The surface this antibody covered was a mostly helical patch on an acyl carrier protein from Actinomycetes. Polar side chains ran along one side of it, with a cluster of greasy ones next door. All the structures and binding outcomes described here were computed, and none was measured.

Target sequence: MSTDTIEAVRGVVAQHAALERDPATLAPDDDLFDAGMTSHRSVNLMMALEEELDVEFPDSALTRETFTSLRSIATAVDQVRG

Starting antibody Fv (VH and VL): VH: EVQLVESGGGLVQPGGSLRLSCAASGFTFSDYFMSWVRQAPGKGLEWVSVIRDNGDTNYADSVKGRFTISRHNSKNTLYLQMNSLRAEDTAVYYCARDEDEDDVWGQGTTVTVSS VL: DIVMTQSPSFLSASVGDRVTITCRASQGNAIGLAWYQQKPGKAPKLLIYAADKLASGVPSRFSGSGSGTEFTLTISSLQPEDFATYYCQQETFSLTTTFGQGTKLEIK

Predicted complex (target, then binder):
């Protein structure tokens, strides 16, 4: 998992997640649901990640745990890429 | 004050059609997912359909192909077009603003499908 | 579709009791798990979202926990206004939604 992927994810989060906290201030392991993520915002984010990062998440990656932090999302993106 | 008010329920024969409306006020309607949830007499809650802020939709298998959810954002109104109605569609139909942390439900409108 | 099974379906308890209701999902790939309270003749009211987050205005005696396929709602000390039917609700990333069959909580 690369820091480039975490920063790409941060960018998509900034555009699509509508968090209470400025995404620029999120540490990679900060809990996004404590920062205002919801299930519907997660669905919107998932779709945006697939479009912007040109990936398709497998069903096994589509979990609350995957969408809990910038790092966990980035890990899932890197695993899909290879 | 955030409010949702359903209308358009009534008595209809099997095979008939009915259109439900839900008037929304007190929030930026176009920003939210909206849902229909129904409850048959004496039974539990059953999700019917959702429409995203971008217009994407999904449906319960039990209504797919017969029901169509839609929205008119400038009128702050959600719709459910119900075709080919069956007795098992008899229920109170609730309109809901589909937001995790802060729900809003209407009072419900009753649909009865009977000969 | 995911099947959500609540247990128990019926529960009799006294004011002051601690109550636990369990919800089991047939698959573990949900994004959202919510708990609702419904009183006769009323629309449901959200209690818990995202498995463990308390909804606005809900008393702190309500709490949620769980992950994967098993989730619980706990009421730490029942109050008279808590006698109602409770539903769990799960949502997937494809926006399909399922409610549990409900748990009716009655006064003993």
């Amino acid at each position: 998992m690369s820091t480039d992927t975490i920063e790409a994810v941060r960018g998509v989060v900034a555009q699509h997640a509508a968090l209470e906290r400025d995404p620029a201030t999120l540490a990679p392991d900060d809990d996004l649901f404590d920062a205002g993520m919801t299930s519907h915002r997660s669905v919107n984010l998932m779709m945006a990640l697939e479009e912007e990062l040109d990936v398709e998440f497998p069903d096994s990656a589509l979990t609350r745990e995957t969408f809990t932090s910038l790092r966990s999302i980035a890990t899932a993106v890197d695993q899909v890429r290879g | 004050e955030v409010q949702l008010v359903e209308s358009g329920g009534g008595l209809v024969q099997p095979g008939g059609s009915l259109r439900l409306s839900c008037a929304a006020s007190g929030f930026t309607f176009s920003d939210y997912f909206m849902s229909w949830v129904r409850q048959a007499p004496g039974k539990g809650l059953e999700w019917v359909s959702v429409i995203r802020d971008n217009g994407d939709t999904n449906y319960a298998d039990s209504v797919k192909g017969r029901f169509t959810i839609s929205r008119h954002n400038s009128k702050n109104t959600l719709y459910l077009q119900m075709n080919s109605l069956r007795a098992e569609d008899t229920a109170v139909y609730y309109c809901a603003r589909d937001e995790d942390e802060d729900d809003v439900w209407g009072q419900g409108t009753t649909v009865t499908v009977s000969s | 579709d995911i099947v959500m099974t609540q247990s128990p379906s019926f529960l009799s308890a006294s004011v002051g009791d601690r109550v636990t209701i369990t919800c089991r999902a047939s698959q573990g790939n949900a994004i959202g798990l919510a708990w609702y309270q419904q009183k006769p003749g009323k629309a449901p009211k959200l209690l818990i979202y995202a498995a463990d987050k308390l909804a606005s205005g809900v008393p702190s005696r309500f709490s949620g926990s769980g992950s994967g396929t098993e989730f619980t709602l706990t009421i730490s000390s029942l109050q008279p206004e808590d006698f109602a039917t409770y539903y769990c609700q799960q949502e997937t990333f494809s926006l399909t939604t399922t409610f549990g069959q409900g748990t009716k909580l009655e006064i003993k």

Residues are numbered sequentially along each chain, without an antibody numbering scheme. At the start, heavy-chain loops met the target around Thr38, Ser39, His40, Arg41 and Asn44, while the light chain reached across Val43, Met46, Leu62, Thr63, Arg64 and Phe67. Each candidate was built on the best design so far, the baseline, and compared with it.

## Candidate 1: Around His40 and Arg64

Heavy-chain F33Y/D98P/E101W came with light-chain A50D. Phe33 and Asp98 had rested on the target's His40, Asp98 also hydrogen-bonding to it. Glu101 had paired with target Arg41, and Ala50's backbone had bonded to target Arg64.

The candidate ranked about level with the baseline and was set aside. Tyr33 gained a hydrogen bond to His40 and Asp50 a salt bridge to Arg64, but Pro98 only grazed His40 and Trp101 gave up the Arg41 pairing. Gains and losses may have cancelled.

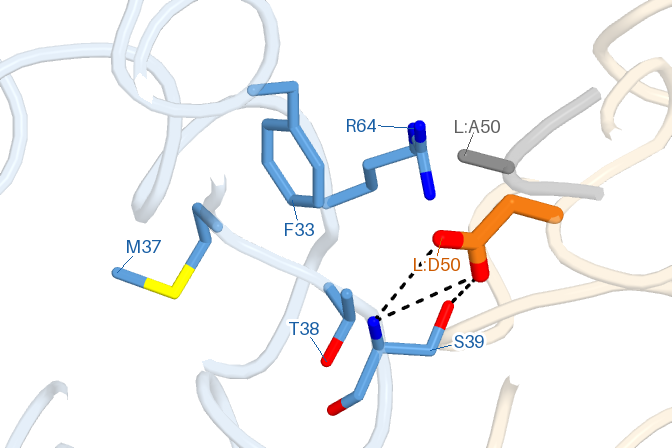
Light-chain A50D near target Ser39 and Arg64, with the old side chain in gray, the new one in orange and target residues in blue. These views use one predicted model apiece and draw its polar contacts as dashes; only those that persist from model to model count as bonds in the text.

## Candidate 2: Heavy-chain 33 and 101

Heavy-chain F33N/E101Y replaced the ring against target His40 and the acid paired with target Arg41. It ranked worse, and no reliable binding arrangement emerged. Losing the ring could have mattered, but the two effects could not be separated.

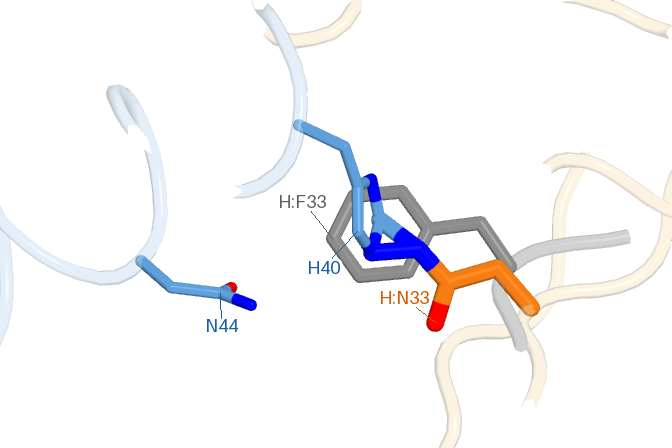
Heavy-chain F33N beside target His40 and Asn44.

## Candidate 3: Light-chain 31

Light-chain I31V trimmed an isoleucine that lay against target Ser39, Ser42 and Arg64. Predicted affinity was essentially unchanged, so the baseline stayed. Valine kept only the Ser39 contact, suggesting that isoleucine's extra reach added little.

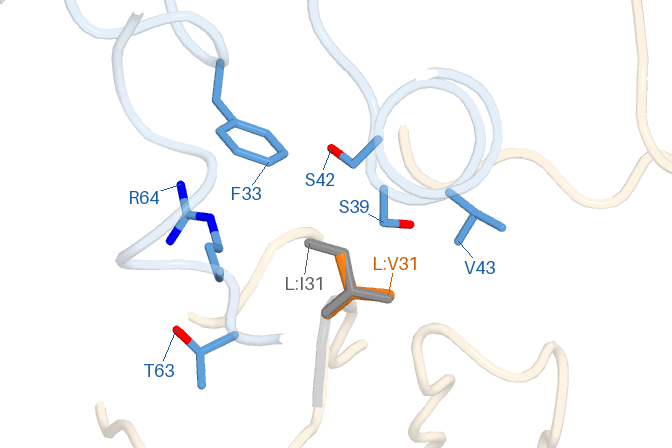
Light-chain I31V with target Ser39, Ser42 and Arg64.

## Candidate 4: Heavy-chain 100

Heavy-chain D100N removed the charge from an aspartate that touched target Thr38 and hydrogen-bonded to Ser39 and His40. The replacement was predicted to be harmless, though it was not adopted. Asn100 held no stable contact, but neighboring Glu99 picked up a hydrogen bond to Thr38, which perhaps compensated.

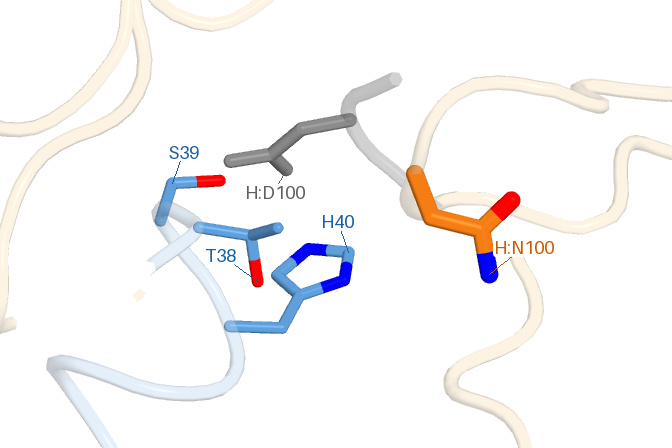
Heavy-chain D100N next to target Thr38, Ser39 and His40.

## Candidate 5: Light-chain 31 and 95

Light-chain I31P/L95F altered the isoleucine by target Ser39, Ser42 and Arg64, and a leucine resting on target Val43. The ranking hardly moved, and the baseline stood. Pro31 retained Ser39, while Phe95 extended to target Met47 as well as Val43. The larger nonpolar group apparently fitted, without a net benefit in this pairing.

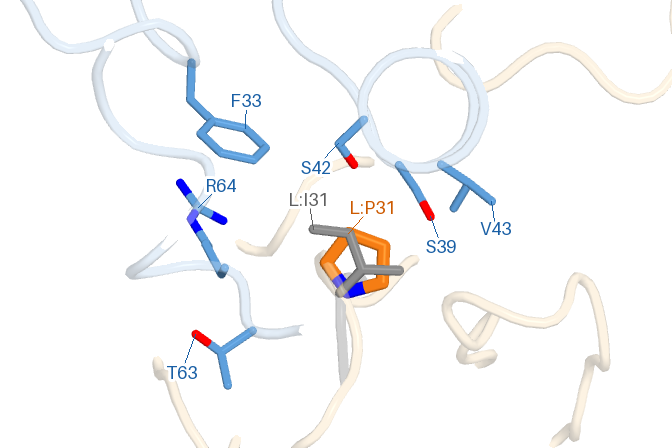
Light-chain I31P near target Ser39, Ser42 and Arg64.

## Candidate 6: Both CDR3 loops and CDR-L1

Heavy-chain E101P/D103G was combined with light-chain I31L/F93W. Glu101 had paired with target Arg41, Asp103 had no lasting contact, and Ile31 lay by target Ser39. Phe93 had sat among target Ser42, Val43, Met46, Leu62, Thr63 and Phe67.

Predicted affinity stayed about the same, and nothing was carried forward. Trp93 kept those neighbors and added a hydrogen bond to the Leu62 backbone, so the cluster seemed to accept a larger ring. Leu31 reached Val43, while Pro101 lost the salt bridge.

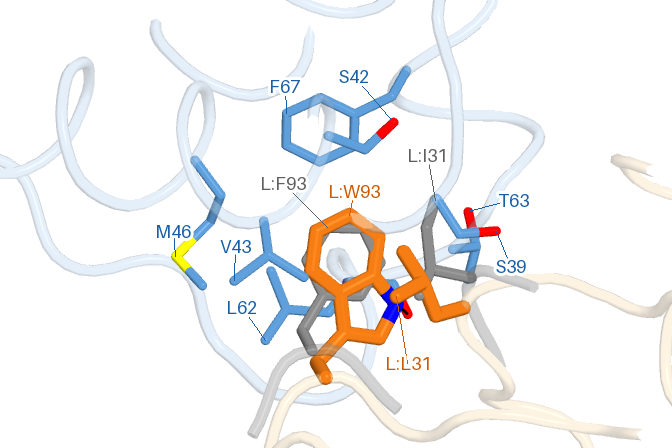
Light-chain F93W and I31L among target Ser39, Val43, Met46, Leu62 and Phe67.

## Candidate 7: Heavy-chain 100 and light-chain 93

Heavy-chain D100E lengthened the acid at target Ser39, and light-chain F93P replaced the ring in the greasy cluster. The pair ranked far worse, with no dependable model of the complex. Proline offers much less surface and constrains a loop, while glutamate could overshoot a short hydrogen bond. Either might have been responsible.

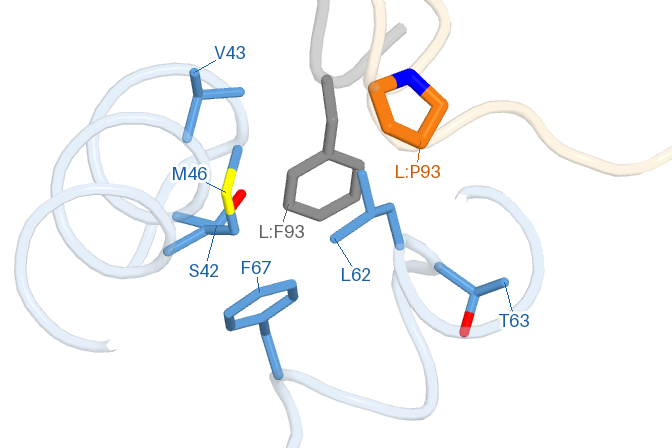
Light-chain F93P facing target Val43, Met46, Leu62 and Phe67.

## Candidate 8: Heavy-chain 33

Heavy-chain F33W enlarged the CDR-H1 ring that leaned on target His40. Predicted affinity was higher, and this became the baseline. Trp33 covered both His40 and Val43, and heavy-chain Asp100 gained hydrogen bonds to target Thr38 and the His40 backbone. Those bonds had also appeared in candidates that ranked level, so the broader aromatic face was the likelier explanation.

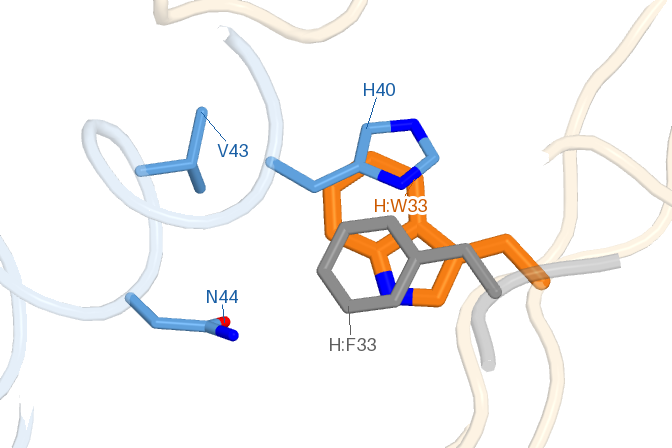
Heavy-chain F33W against target His40, Val43 and Asn44.

## Candidate 9: Heavy-chain 98 and light-chain 31

Heavy-chain D98L was paired with light-chain I31V. In the new baseline, Asp98 rested on target His40 and Ile31 on target Ser39.

The pair ranked better, and both replacements were kept. Leu98 bonded to His40 through its backbone, as Val31 did to Ser39 and Arg64, and Val31 also touched Val43. Heavy-chain Glu99 took over hydrogen bonds to Thr38 and His40 from Asp100. The loops seemed to have settled differently. I31V alone had been neutral, but on an earlier baseline, so the credit remained unassigned.

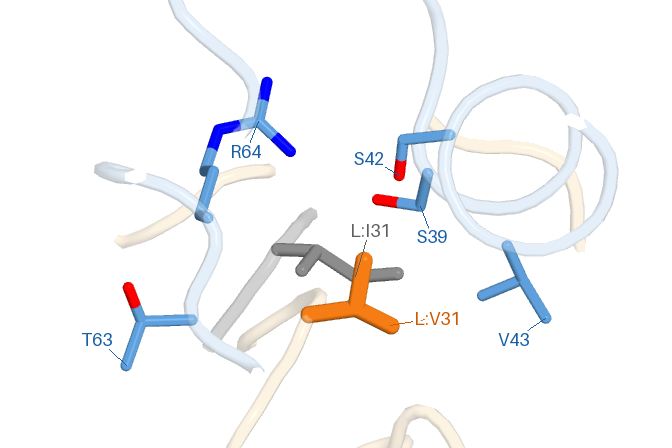
Light-chain I31V with target Ser39, Val43 and Arg64.

## Candidate 10: Light-chain 93

Light-chain F93T put a small polar residue where the ring had touched target Val43, Met46, Leu62, Thr63 and Phe67. It was predicted to be harmful. Thr93 reached only Met46 and Leu62, and light-chain Val31 lost its bond to target Arg64. Threonine was probably too small to cover this nonpolar surface.

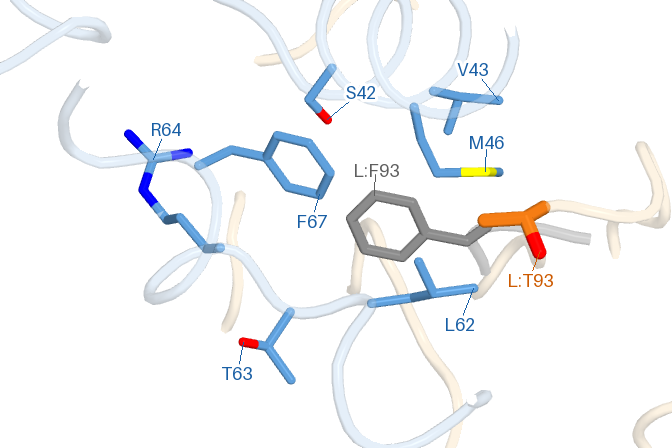
Light-chain F93T among target Val43, Met46, Leu62, Thr63 and Phe67.

## Candidate 11: Heavy-chain 100

Heavy-chain D100L replaced the aspartate that lay on target Thr38 and bonded to both the side chain and backbone of Ser39. Predicted affinity was much lower. Leu100 merely brushed Thr38, and light-chain Val31 lost its backbone bonds to the target. Leucine resembles aspartate in shape but, unlike asparagine, has no polar tip, which likely made it a poor neighbor here.

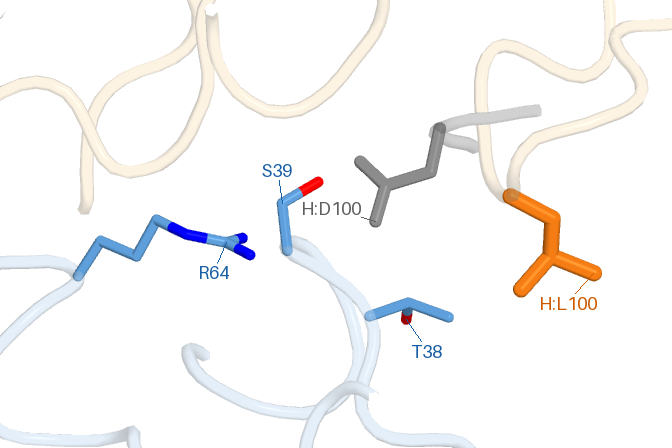
Heavy-chain D100L near target Thr38, Ser39 and Arg64.

## Candidate 12: Light-chain 95

Light-chain L95M changed a leucine that now rested on target Met47. The replacement was predicted to be helpful and joined the baseline. Met95 touched the same residue, so the contacts did not explain the gain. Its flexible, unbranched side chain may simply have fitted more comfortably.

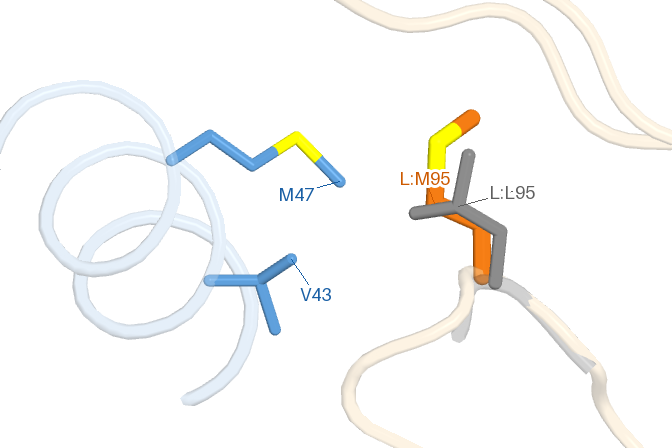
Light-chain L95M beside target Val43 and Met47.

## Candidate 13: Heavy-chain 100

Heavy-chain D100S shortened the aspartate at target Thr38 and Ser39, which by now also formed a salt bridge with target Arg64. The candidate ranked worse. Ser100 kept a hydrogen bond to Ser39 but lost the rest, and backbone bonds from heavy-chain Leu98 and light-chain Val31 to the target disappeared. Polarity alone seemed insufficient without the reach of aspartate or asparagine.

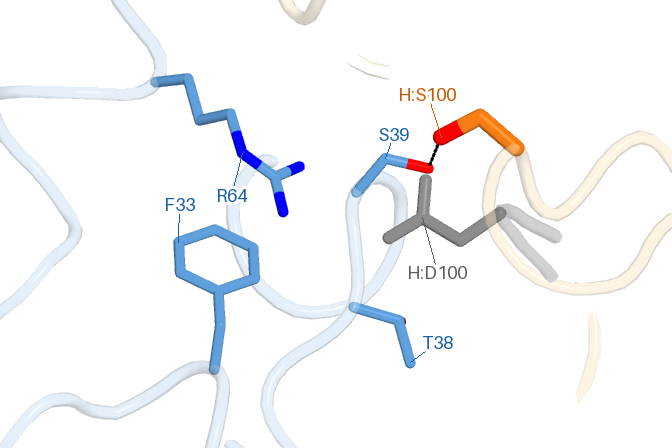
Heavy-chain D100S with target Thr38, Ser39 and Arg64.

## Candidate 14: CDR-H2, CDR-L1 and CDR-L3

Heavy-chain R52L came with light-chain G28L/G32M/S94K. Arg52 had hydrogen-bonded to target Asn44, the glycines had skimmed target Thr63 and Ser39 respectively, and Ser94 had no consistent partner.

Predicted affinity was higher, and the whole set entered the baseline. Lys94 formed a salt bridge with target Asp59 and lay against Leu62, and Met32 settled on Ser39. Both new leucines made only glancing contact. Heavy-chain Asp53 gained a salt bridge to target Arg41, while Asp100 lost its own to Arg64. Better charge pairing at the edges was a plausible reason, though no replacement was tested alone.

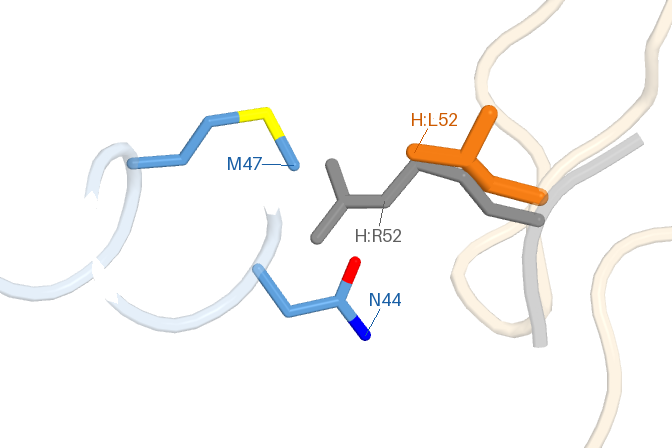
Heavy-chain R52L near target Asn44 and Met47.

## Candidate 15: CDR-H2, CDR-H3 and CDR-L1

Heavy-chain D53E/D100P was combined with light-chain N29V/V31Y. Asp53 had engaged target Arg41 and Asn44, Asp100 had bonded to Ser39, Asn29 had touched Leu62, and Val31 had met Ser39, Val43 and Arg64.

The combination ranked much worse. Glu53 lost the salt bridge, Pro100 made no hydrogen bonds, and Val29 fell out of contact. Tyr31 bonded to target Ser39 and Ser42, which evidently did not make up the difference. Losing Asp100 was a reasonable suspect, but only one of several.

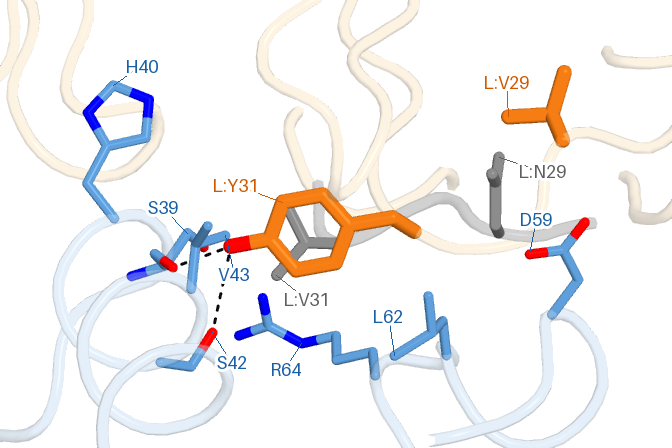
Light-chain V31Y and N29V near target Ser39, Ser42, Val43 and Leu62.

## Candidate 16: Heavy-chain 33

Heavy-chain W33L replaced a tryptophan that spanned target His40, Val43 and Asn44 and hydrogen-bonded to the last. Predicted affinity was sharply lower. Leu33 touched only His40. Together with the earlier variants, this suggested that the site favored a broad aromatic ring over a merely greasy side chain.

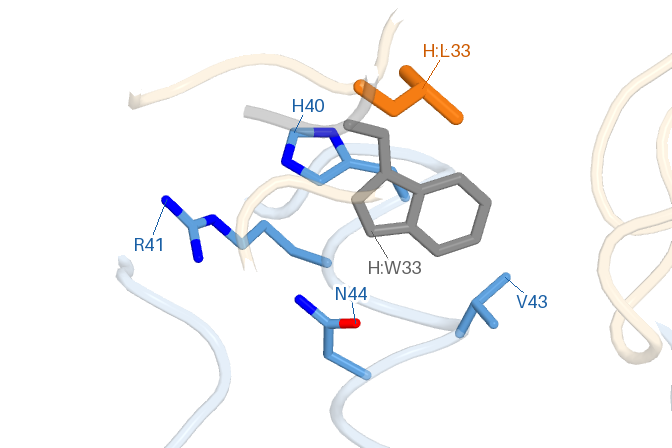
Heavy-chain W33L facing target His40, Val43 and Asn44.

## Candidate 17: Light-chain 97

Light-chain T97V swapped a hydroxyl for a methyl on a residue with no regular target contact. It was predicted to be neutral and was not retained. Valine also stayed clear of the target, which probably explained the indifference.

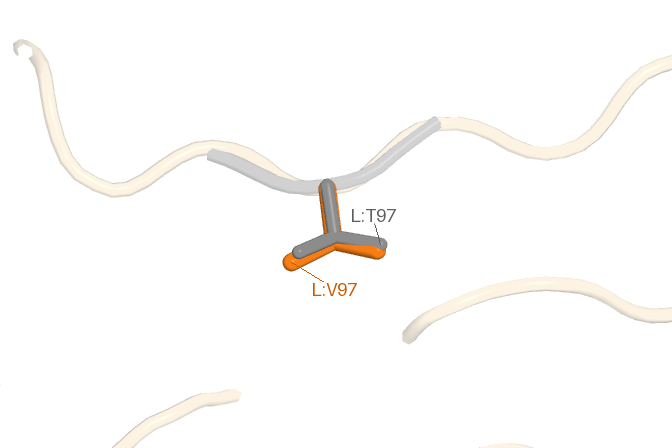
Light-chain T97V, with no target residue near enough to be drawn.

## Candidate 18: Both chains

Heavy-chain D53Y/D100Y came with light-chain N29F/M95I. The aspartates had held target Arg41, Asn44 and Ser39 through polar contacts, Asn29 had rested on target Leu62, and Met95 now only grazed target Val43.

This candidate ranked far worse. Tyr53 lay on Asn44 without the Arg41 salt bridge, and Tyr100 scarcely met Ser39 and His40. Phe29 touched target Asp59, and Ile95 rested on Val43. Trading short acids for bulky rings likely suited these polar sites poorly, although the individual effects were unresolved.

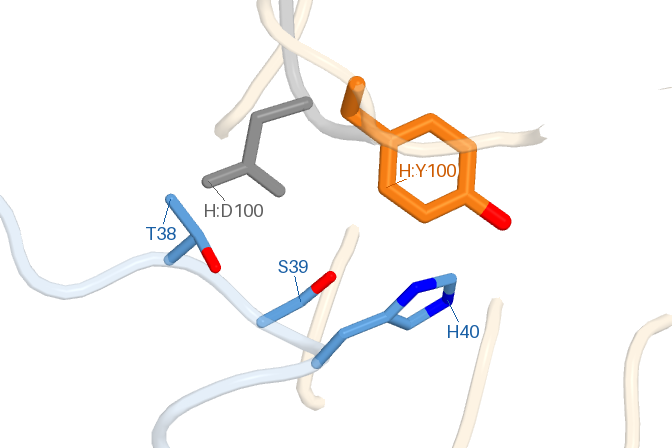
Heavy-chain D100Y beside target Thr38, Ser39 and His40.

## The resulting design

Candidate 14 was the best overall, ranking far better than the start with a confidently predicted interface. It carried heavy-chain F33W/R52L/D98L and light-chain G28L/I31V/G32M/S94K/L95M.

Final sequence: VH: EVQLVESGGGLVQPGGSLRLSCAASGFTFSDYWMSWVRQAPGKGLEWVSVILDNGDTNYADSVKGRFTISRHNSKNTLYLQMNSLRAEDTAVYYCARLEDEDDVWGQGTTVTVSS VL: DIVMTQSPSFLSASVGDRVTITCRASQLNAVMLAWYQQKPGKAPKLLIYAADKLASGVPSRFSGSGSGTEFTLTISSLQPEDFATYYCQQETFKMTTTFGQGTKLEIK

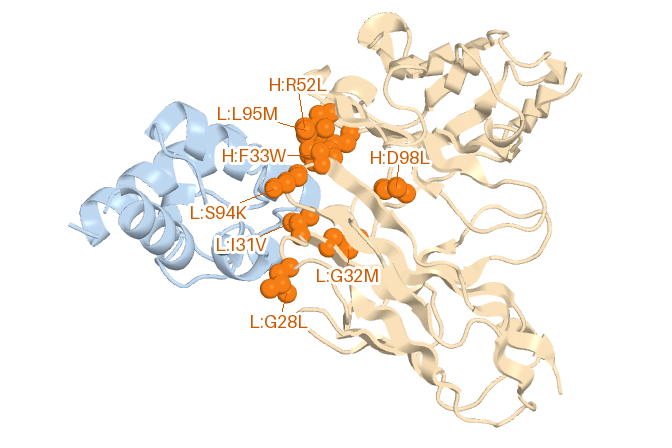
The whole final complex, with the target in pale blue, the binder in pale orange and side chains that differ from the start as orange spheres.

## What this target wants

The predictions favored an aromatic anchor on each chain. At heavy-chain 33, tryptophan did best, covering target His40, Val43 and Asn44. At light-chain 93, phenylalanine covered the cluster around target Met46, Leu62 and Phe67, and tryptophan appeared tolerable in a combination.

They also favored a compact polar residue at heavy-chain 100, facing target Thr38 and Ser39. Aspartate served throughout, and asparagine was tolerated on the starting design. Nearby, heavy-chain Glu99 and light-chain Glu91 hydrogen-bonded to His40, as did the backbone of heavy-chain Leu98.

Around this core, the models supported methionine at light-chain 95 and a modest nonpolar residue at light-chain 31. Complementary charges looked useful too, with heavy-chain Asp53 facing target Arg41 and light-chain Lys94 facing target Asp59, though neither was tested in isolation.

The changes to avoid, by these predictions, were shrinking either aromatic anchor and making heavy-chain 100 greasy or as short as serine. Glutamate, proline and tyrosine at that position also appeared only in candidates that ranked far worse.